# Shaping a nanobody against the helical face of a YdcH family protein

An arginine stood near the middle of the site, projecting from a helix toward all three binding loops of a nanobody. It belonged to the target, a YdcH family protein from Brevundimonas sp., and lay among other basic residues, several leucines and a tyrosine. All structures and outcomes described here came from computation, and no binding was measured.

Target sequence (possibly one domain of the protein): NHRNVIPHGRHPGAQSTGPLDKEAQAMTIEARIRELGNRHRNLDTAIQKETTHPATDPLYLKSLKLRKLRLKEQIAGLERQSG

Starting nanobody (VHH): QVQLQESGGGSVQAGGSLKLSCAASGRTLSTYDVGWFRQAPGQDREFVATIDTDGGTHYADSVKGRFTISRDNAKNTGYLQMNSLKPEDTAVYYCAAIDVNPSDPGEGFTYWGQGTQVTVSS

The two are predicted to dock like this:
Amino acid sequence: NHRNVIPHGRHPGAQSTGPLDKEAQAMTIEARIRELGNRHRNLDTAIQKETTHPATDPLYLKSLKLRKLRLKEQIAGLERQSG
Amino acid sequence: QVQLQESGGGSVQAGGSLKLSCAASGRTLSTYDVGWFRQAPGQDREFVATIDTDGGTHYADSVKGRFTISRDNAKNTGYLQMNSLKPEDTAVYYCAAIDVNPSDPGEGFTYWGQGTQVTVSS
Repeated sequence: NHRNVIPHGRHPGAQSTGPLDKEAQAMTIEARIRELGNRHRNLDTAIQKETTHPATDPLYLKSLKLRKLRLKEQIAGLERQSG
Repeated sequence: QVQLQESGGGSVQAGGSLKLSCAASGRTLSTYDVGWFRQAPGQDREFVATIDTDGGTHYADSVKGRFTISRDNAKNTGYLQMNSLKPEDTAVYYCAAIDVNPSDPGEGFTYWGQGTQVTVSS
């Protein structure tokens, strides 16, 4: 069953080439952009919460902001690749 | 809990090189951003470099071009290669594992190592 999925030596290696592979790759890129976008929004929330705390750790806050910048760069990179 | 141990510190002449290591135990480092920070006597701890889980890096302006951060997730270890060292690089260097994607955004945390001394003589 799929909980114990046998990715399946019997399945032809067809998953690695062909039109379905191209569409799967395109959906993977778009799904990746969506996932990174979700992470970026979650990080905005974390930054907002950290910023409003009187005992804010400024080094942790800086680390969150640097990661947010990287996420924007990653998303932009993937968008250029797909465009 | 992730536990971090820095190594590779020591004394070196100006212009020299050192490579710091940050070995993690308890949990895998692979889901954390890794950072290096430093603290000179009488000063606040300051940012040096970070490397994210996908390999992206940021550097403080004062170390750009001289320091290189890297990570080896298979060895559960982060690294800081320090070249062209200057006396002003003298500090205790701290490794950090940074939880930038906590399950609850208010529950994120930085795990700190105990630090390793770097002394650069002129």

Residues are numbered sequentially along each chain, not by an antibody numbering scheme. In the starting model, that central arginine, target R67, formed salt bridges with binder D33 and D52. The nanobody's CDR3 lay across target T45, A46, K49, Y60, S63 and L64, while its framework covered target L59, K62 and L66. Each design was compared with its parent, the best design up to that point.

## CDR1, CDR2 and the target's arginines

The first design carried D54E in CDR2, and predicted affinity fell sharply. In the parent, binder D54 formed a salt bridge with target R32 and a hydrogen bond with target Q74. The variant could not be placed reliably on the target, so its contacts were unknown. Glutamate keeps the charge but adds a methylene group, which suggested that the reach of the side chain mattered as well as its charge.

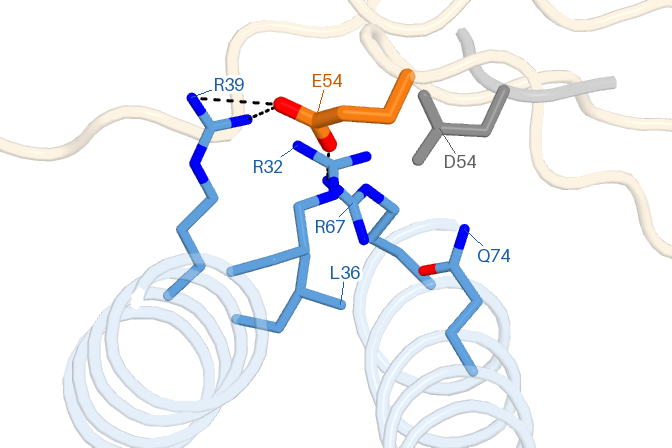
Binder edit D54E near target R32, R39, R67 and Q74, with the old side chain in gray, the new one in orange and target residues in blue. In every panel, a dashed line is a polar contact in that particular model; only those that persist from model to model count as bonds in the text.

The next design combined D54W with D99I in CDR3, and it scored far below the parent, with no dependable model of the complex. Tryptophan replaced the carboxylate facing target R32 and Q74 with a bulky, uncharged ring. Binder D99 had bonded to target Y60 through its backbone, which isoleucine could in principle still do, although a branched side chain might reshape the loop. The effects of the two edits could not be separated.

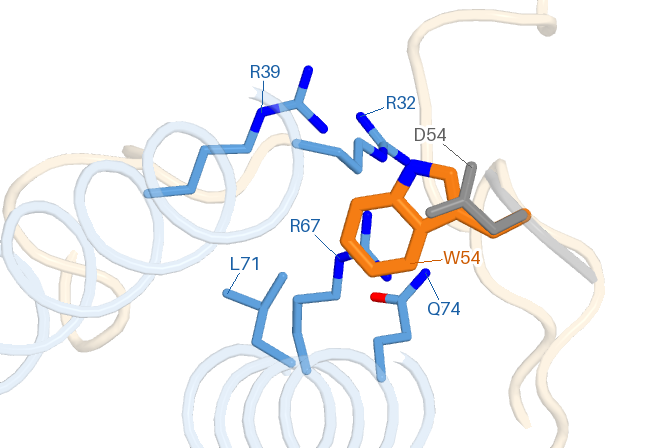
D54W laid onto the parent's pose, near target R32, R39, R67 and Q74.

With G56K, also in CDR2, computed binding went down steeply. Binder G56 had only grazed target R70, and the variant's position on the target was uncertain. Lysine may have brought unwelcome positive charge toward that arginine, or the loop may have needed a backbone conformation that glycine adopts more easily.

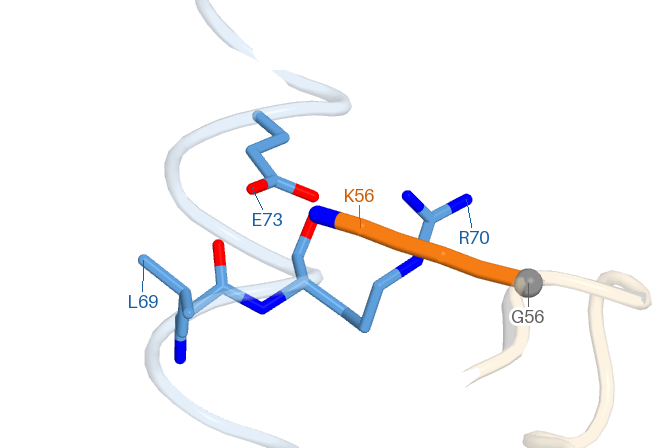
G56K laid onto the parent's pose, beside target L69, R70 and E73.

The CDR1 edit D33N was expected to reduce affinity greatly. Binder D33 had been paired with target R67, and no convincing complex emerged once it was changed. Asparagine is nearly the same size as aspartate and can still form hydrogen bonds, but it is neutral. The loss of the salt bridge was therefore the simplest explanation.

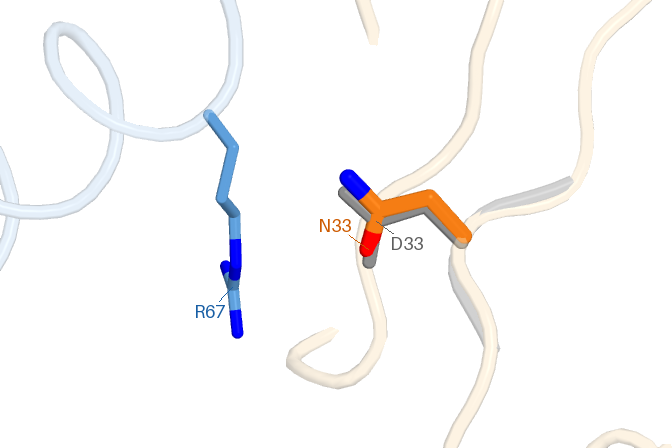
D33N laid onto the parent's pose, opposite target R67.

## The flank of CDR3 and the neighbouring CDR1

For G108Y in CDR3, the predicted effect was strongly negative. Binder G108 had made only glancing contact with target Y60. A tyrosine might in principle stack against that ring, but the variant yielded no trustworthy binding mode. There may have been too little room, or the loop may have relied on glycine's flexibility.

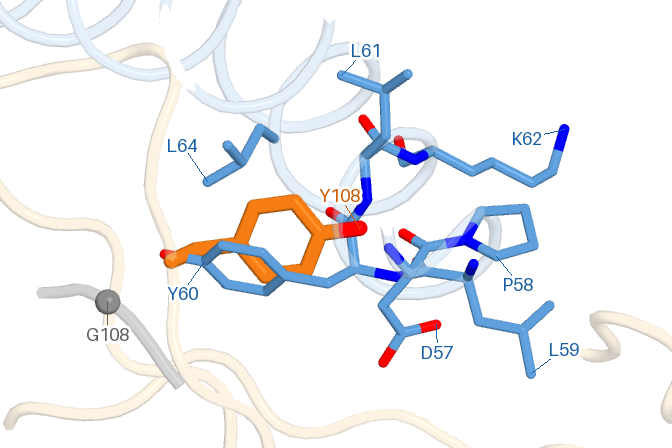
G108Y laid onto the parent's pose, near target D57, L59, Y60 and L64.

Two positions earlier in the loop, G106K also lowered predicted affinity by a wide margin. The glycine had brushed target K49, and the model could not settle on a placement for the lysine variant. Repulsion between the lysines was possible, as was a disturbance of the turn that followed binder P105.

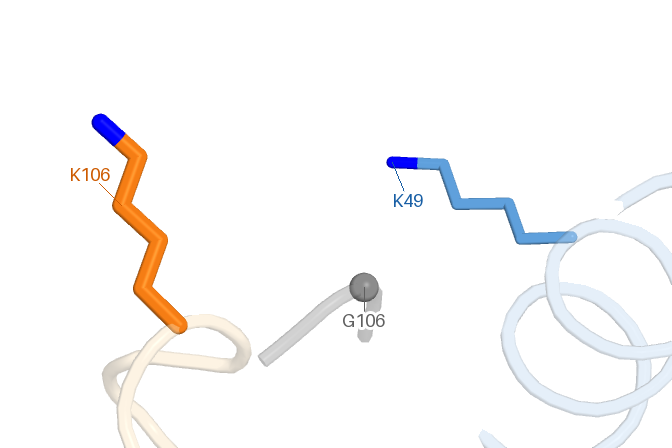
G106K laid onto the parent's pose, next to target K49.

Back in CDR1, D33S scored far below the parent. Serine is shorter than aspartate and uncharged, so it could not reproduce the salt bridge to target R67, and the complex was again poorly defined. Together with D33N, this suggested that polarity alone was not enough at this position.

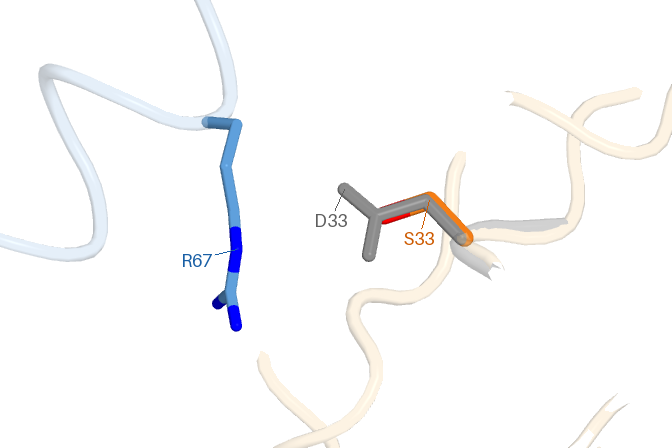
D33S laid onto the parent's pose, opposite target R67.

With F109R in CDR3, predicted affinity rose sharply. Binder residue 109 made only marginal contact with target Y60 both before and after the edit, so the contacts did not explain the gain. Exchanging a hydrophobic ring for a flexible, charged side chain may have favored a better conformation of the loop. The design became the new parent, and R109 was carried forward.

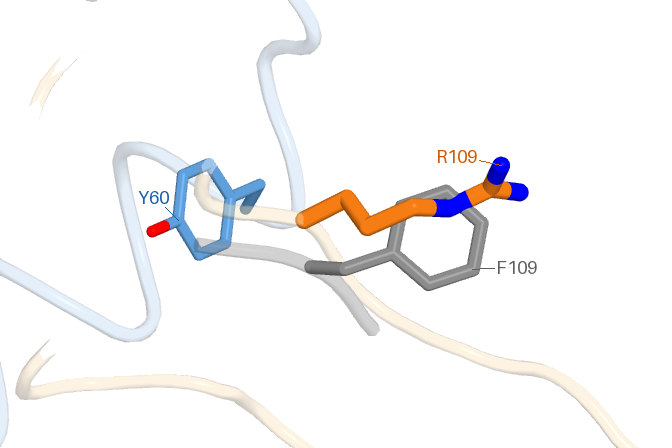
F109R beside target Y60.

## The acidic patch and the middle of CDR3

Pairing D52Y in CDR2 with G106W in CDR3 sent computed binding far below that of the new parent. Binder D52 had lain against target R67 and formed a salt bridge with it, while G106 sat at the edge of target K49. The variant had no reliable placement. It had lost a charge at one site and gained large rings at both, and either edit could have been responsible. If position 106 contributed, a need for glycine's small size or flexibility would account for both this result and G106K.

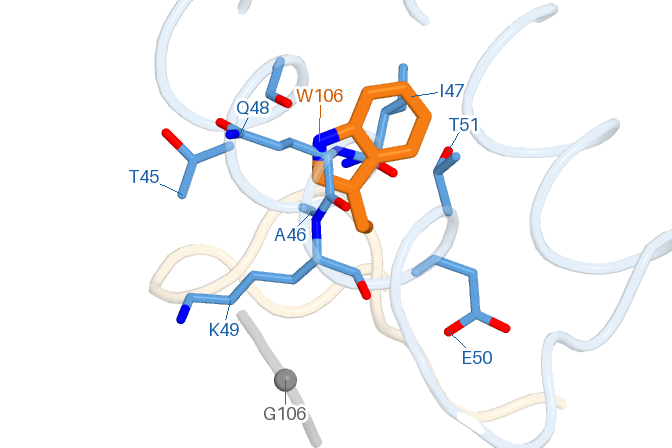
G106W laid onto the parent's pose, near target T45, A46, K49 and E50.

D52N alone had a large negative effect on predicted affinity. The amide preserved the approximate shape of the aspartate but gave up its ionic pairing with target R67, and no credible complex was obtained. As at binder position 33, the charge appeared to be what mattered.

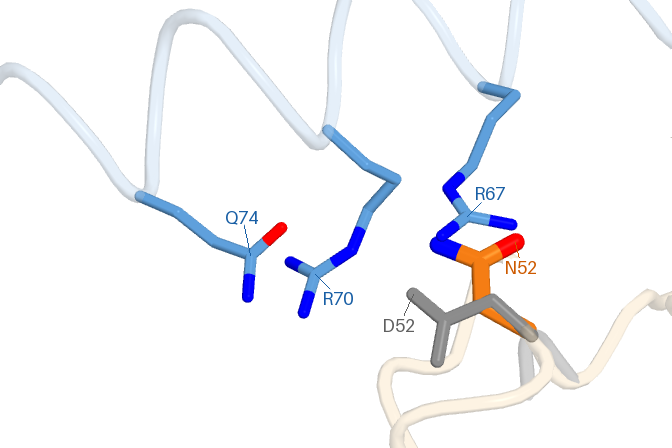
D52N laid onto the parent's pose, near target R67, R70 and Q74.

A design with both D33G and P105N scored far below the parent and left the binding mode unresolved. Glycine removed the carboxylate that had met target R67. Asparagine replaced a proline ring that had rested on target T45, A46 and K49. Since other edits at binder position 33 had been enough to cause similar falls, this design said little about P105N itself.

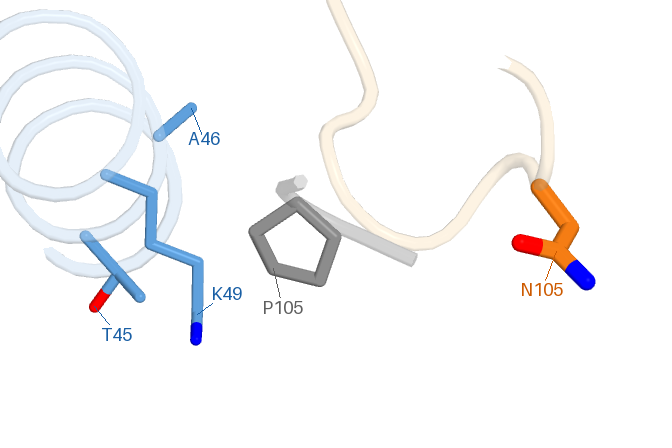
P105N laid onto the parent's pose, by target T45, A46 and K49.

With D54Y, computed binding dropped steeply. In this parent's model, binder D54 formed its salt bridge with target R39 instead of R32, so its exact partner was uncertain. Tyrosine could form a salt bridge with neither, and the variant could not be positioned with confidence. Glutamate, tryptophan and tyrosine are all larger than aspartate, which was consistent with a preference for a short acid here.

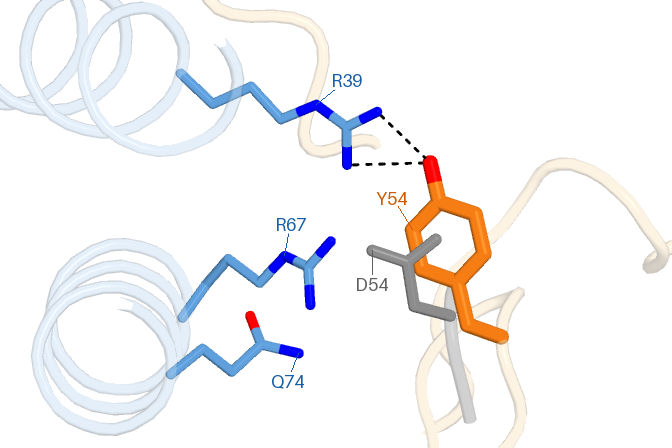
D54Y near target R39, R67 and Q74.

Together, D33Y and D99L were expected to reduce affinity severely. The parent had a salt bridge from binder D33 to target R67 and a backbone hydrogen bond from binder D99 to target Y60, and the variant gave no dependable structure for comparison. The missing charge at position 33 could have accounted for the result. D99 was never edited alone, so the role of its side chain remained open.

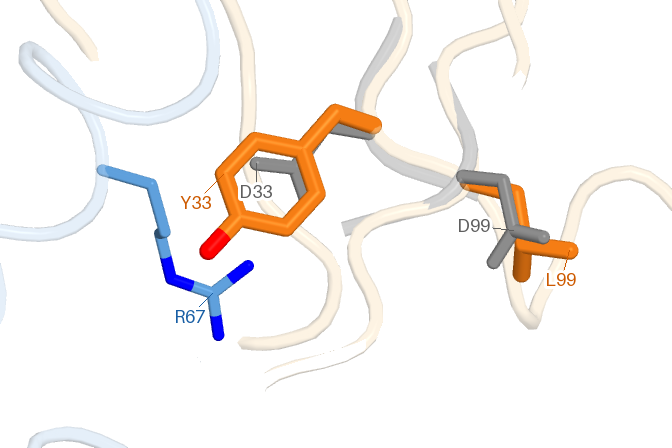
D33Y and D99L laid onto the parent's pose, with target R67 shown.

## CDR3 along the target helices

When V100A and T110N were introduced together in CDR3, predicted affinity rose. Binder V100 had touched target L64 and R67, and the smaller alanine kept only the contact with R67. Binder T110 had scarcely reached target Y60, whereas N110 lay against the ring and formed a hydrogen bond with target S63. Elsewhere, the backbone of binder P102 gained a hydrogen bond to target N42, and binder I98 lost its contact with Y60. The loop seemed to have resettled along the helices, although neither edit could be credited alone. Both were carried forward in the new parent.

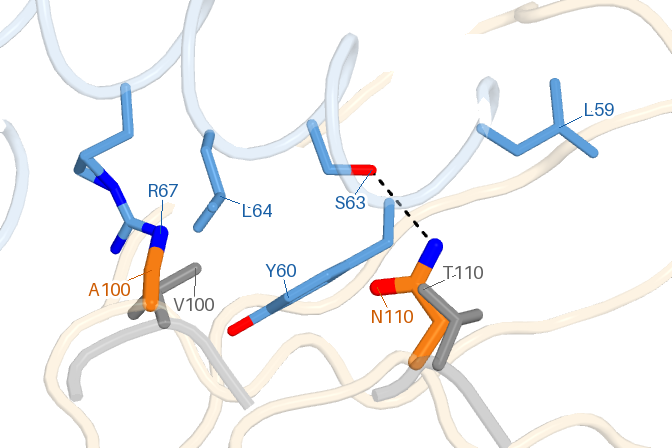
V100A and T110N among target L59, Y60, S63, L64 and R67.

The edit P105S made computed binding go down sharply. Binder P105 had rested on target T45 and A46, and the serine instead made a backbone hydrogen bond to target K49. Binder P102 came into contact with A46, while binder N101 lost its hydrogen bond to target N42. The new contacts apparently did not make up for those lost. Proline restricts the backbone and offers a compact nonpolar surface, and both properties may have helped to seat the loop.

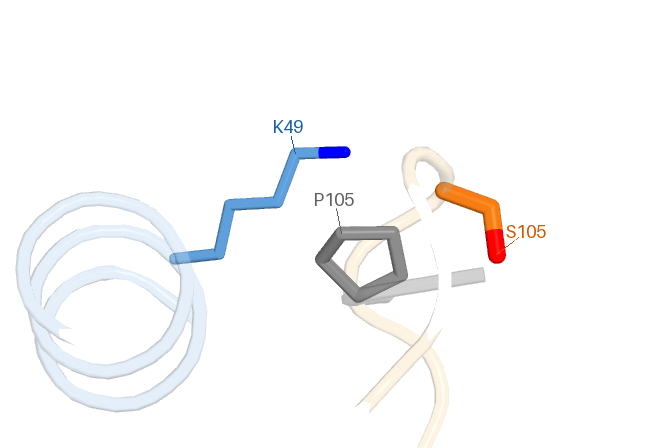
P105S near target K49, with the parent binder laid onto the new pose.

N110M left predicted affinity essentially unchanged. Methionine gave up the hydrogen bond to target S63 but lay against both target L59 and Y60. Binder I98 regained its contact with Y60, and binder D54 gained a salt bridge to target R67. These gains may have balanced the loss, suggesting that the hydrogen bond was replaceable. The parent, with N110, was retained.

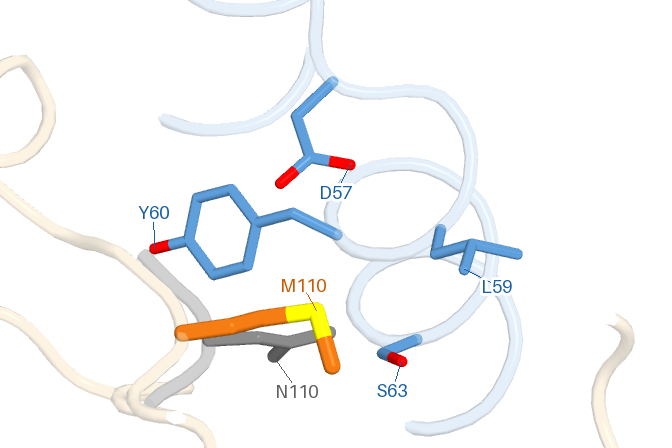
N110M near target D57, L59, Y60 and S63.

## The whole interface

The best design carried V100A, F109R and T110N. It scored far above the starting nanobody, although its modelled interface was only moderately confident.

Final sequence: QVQLQESGGGSVQAGGSLKLSCAASGRTLSTYDVGWFRQAPGQDREFVATIDTDGGTHYADSVKGRFTISRDNAKNTGYLQMNSLKPEDTAVYYCAAIDANPSDPGEGRNYWGQGTQVTVSS

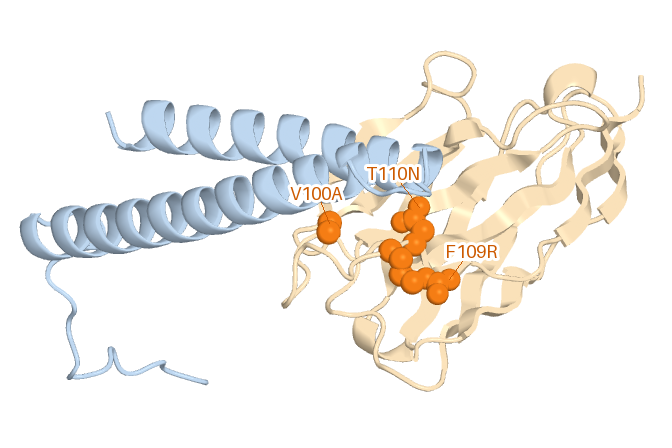
The final complex, with the target in pale blue, the binder in pale orange and the side chains that differ from the start as orange spheres.

The predictions favored a binder that met the target's arginines with short acidic side chains. In the final model, binder D33 paired with target R67, D52 with R70, and D54 with R32 while also bonding to Q74. Some partners shifted between models, but every design that replaced one of these aspartates had much lower predicted affinity, even with asparagine at 33 or 52 or glutamate at 54.

Along CDR3, the predictions favored proline at binder position 105, against target T45 and A46, and arginine over phenylalanine at 109. R109 bonded to target Y60 only through its backbone, so the reason for that preference remained unclear. Alanine at 100, against target R67, was favored in combination with asparagine at 110, and methionine served about as well at 110 beside Y60. Binder N101 and P102 held target N42 through hydrogen bonds. Binder F37, R45 and W112 covered target L59, while F47 and H58 lay on L66, though none of these residues was varied.

The edits to avoid, according to the predictions, were those that neutralized or enlarged the three aspartates, replaced P105, or put large side chains in place of the binder's glycines at 56, 106 and 108.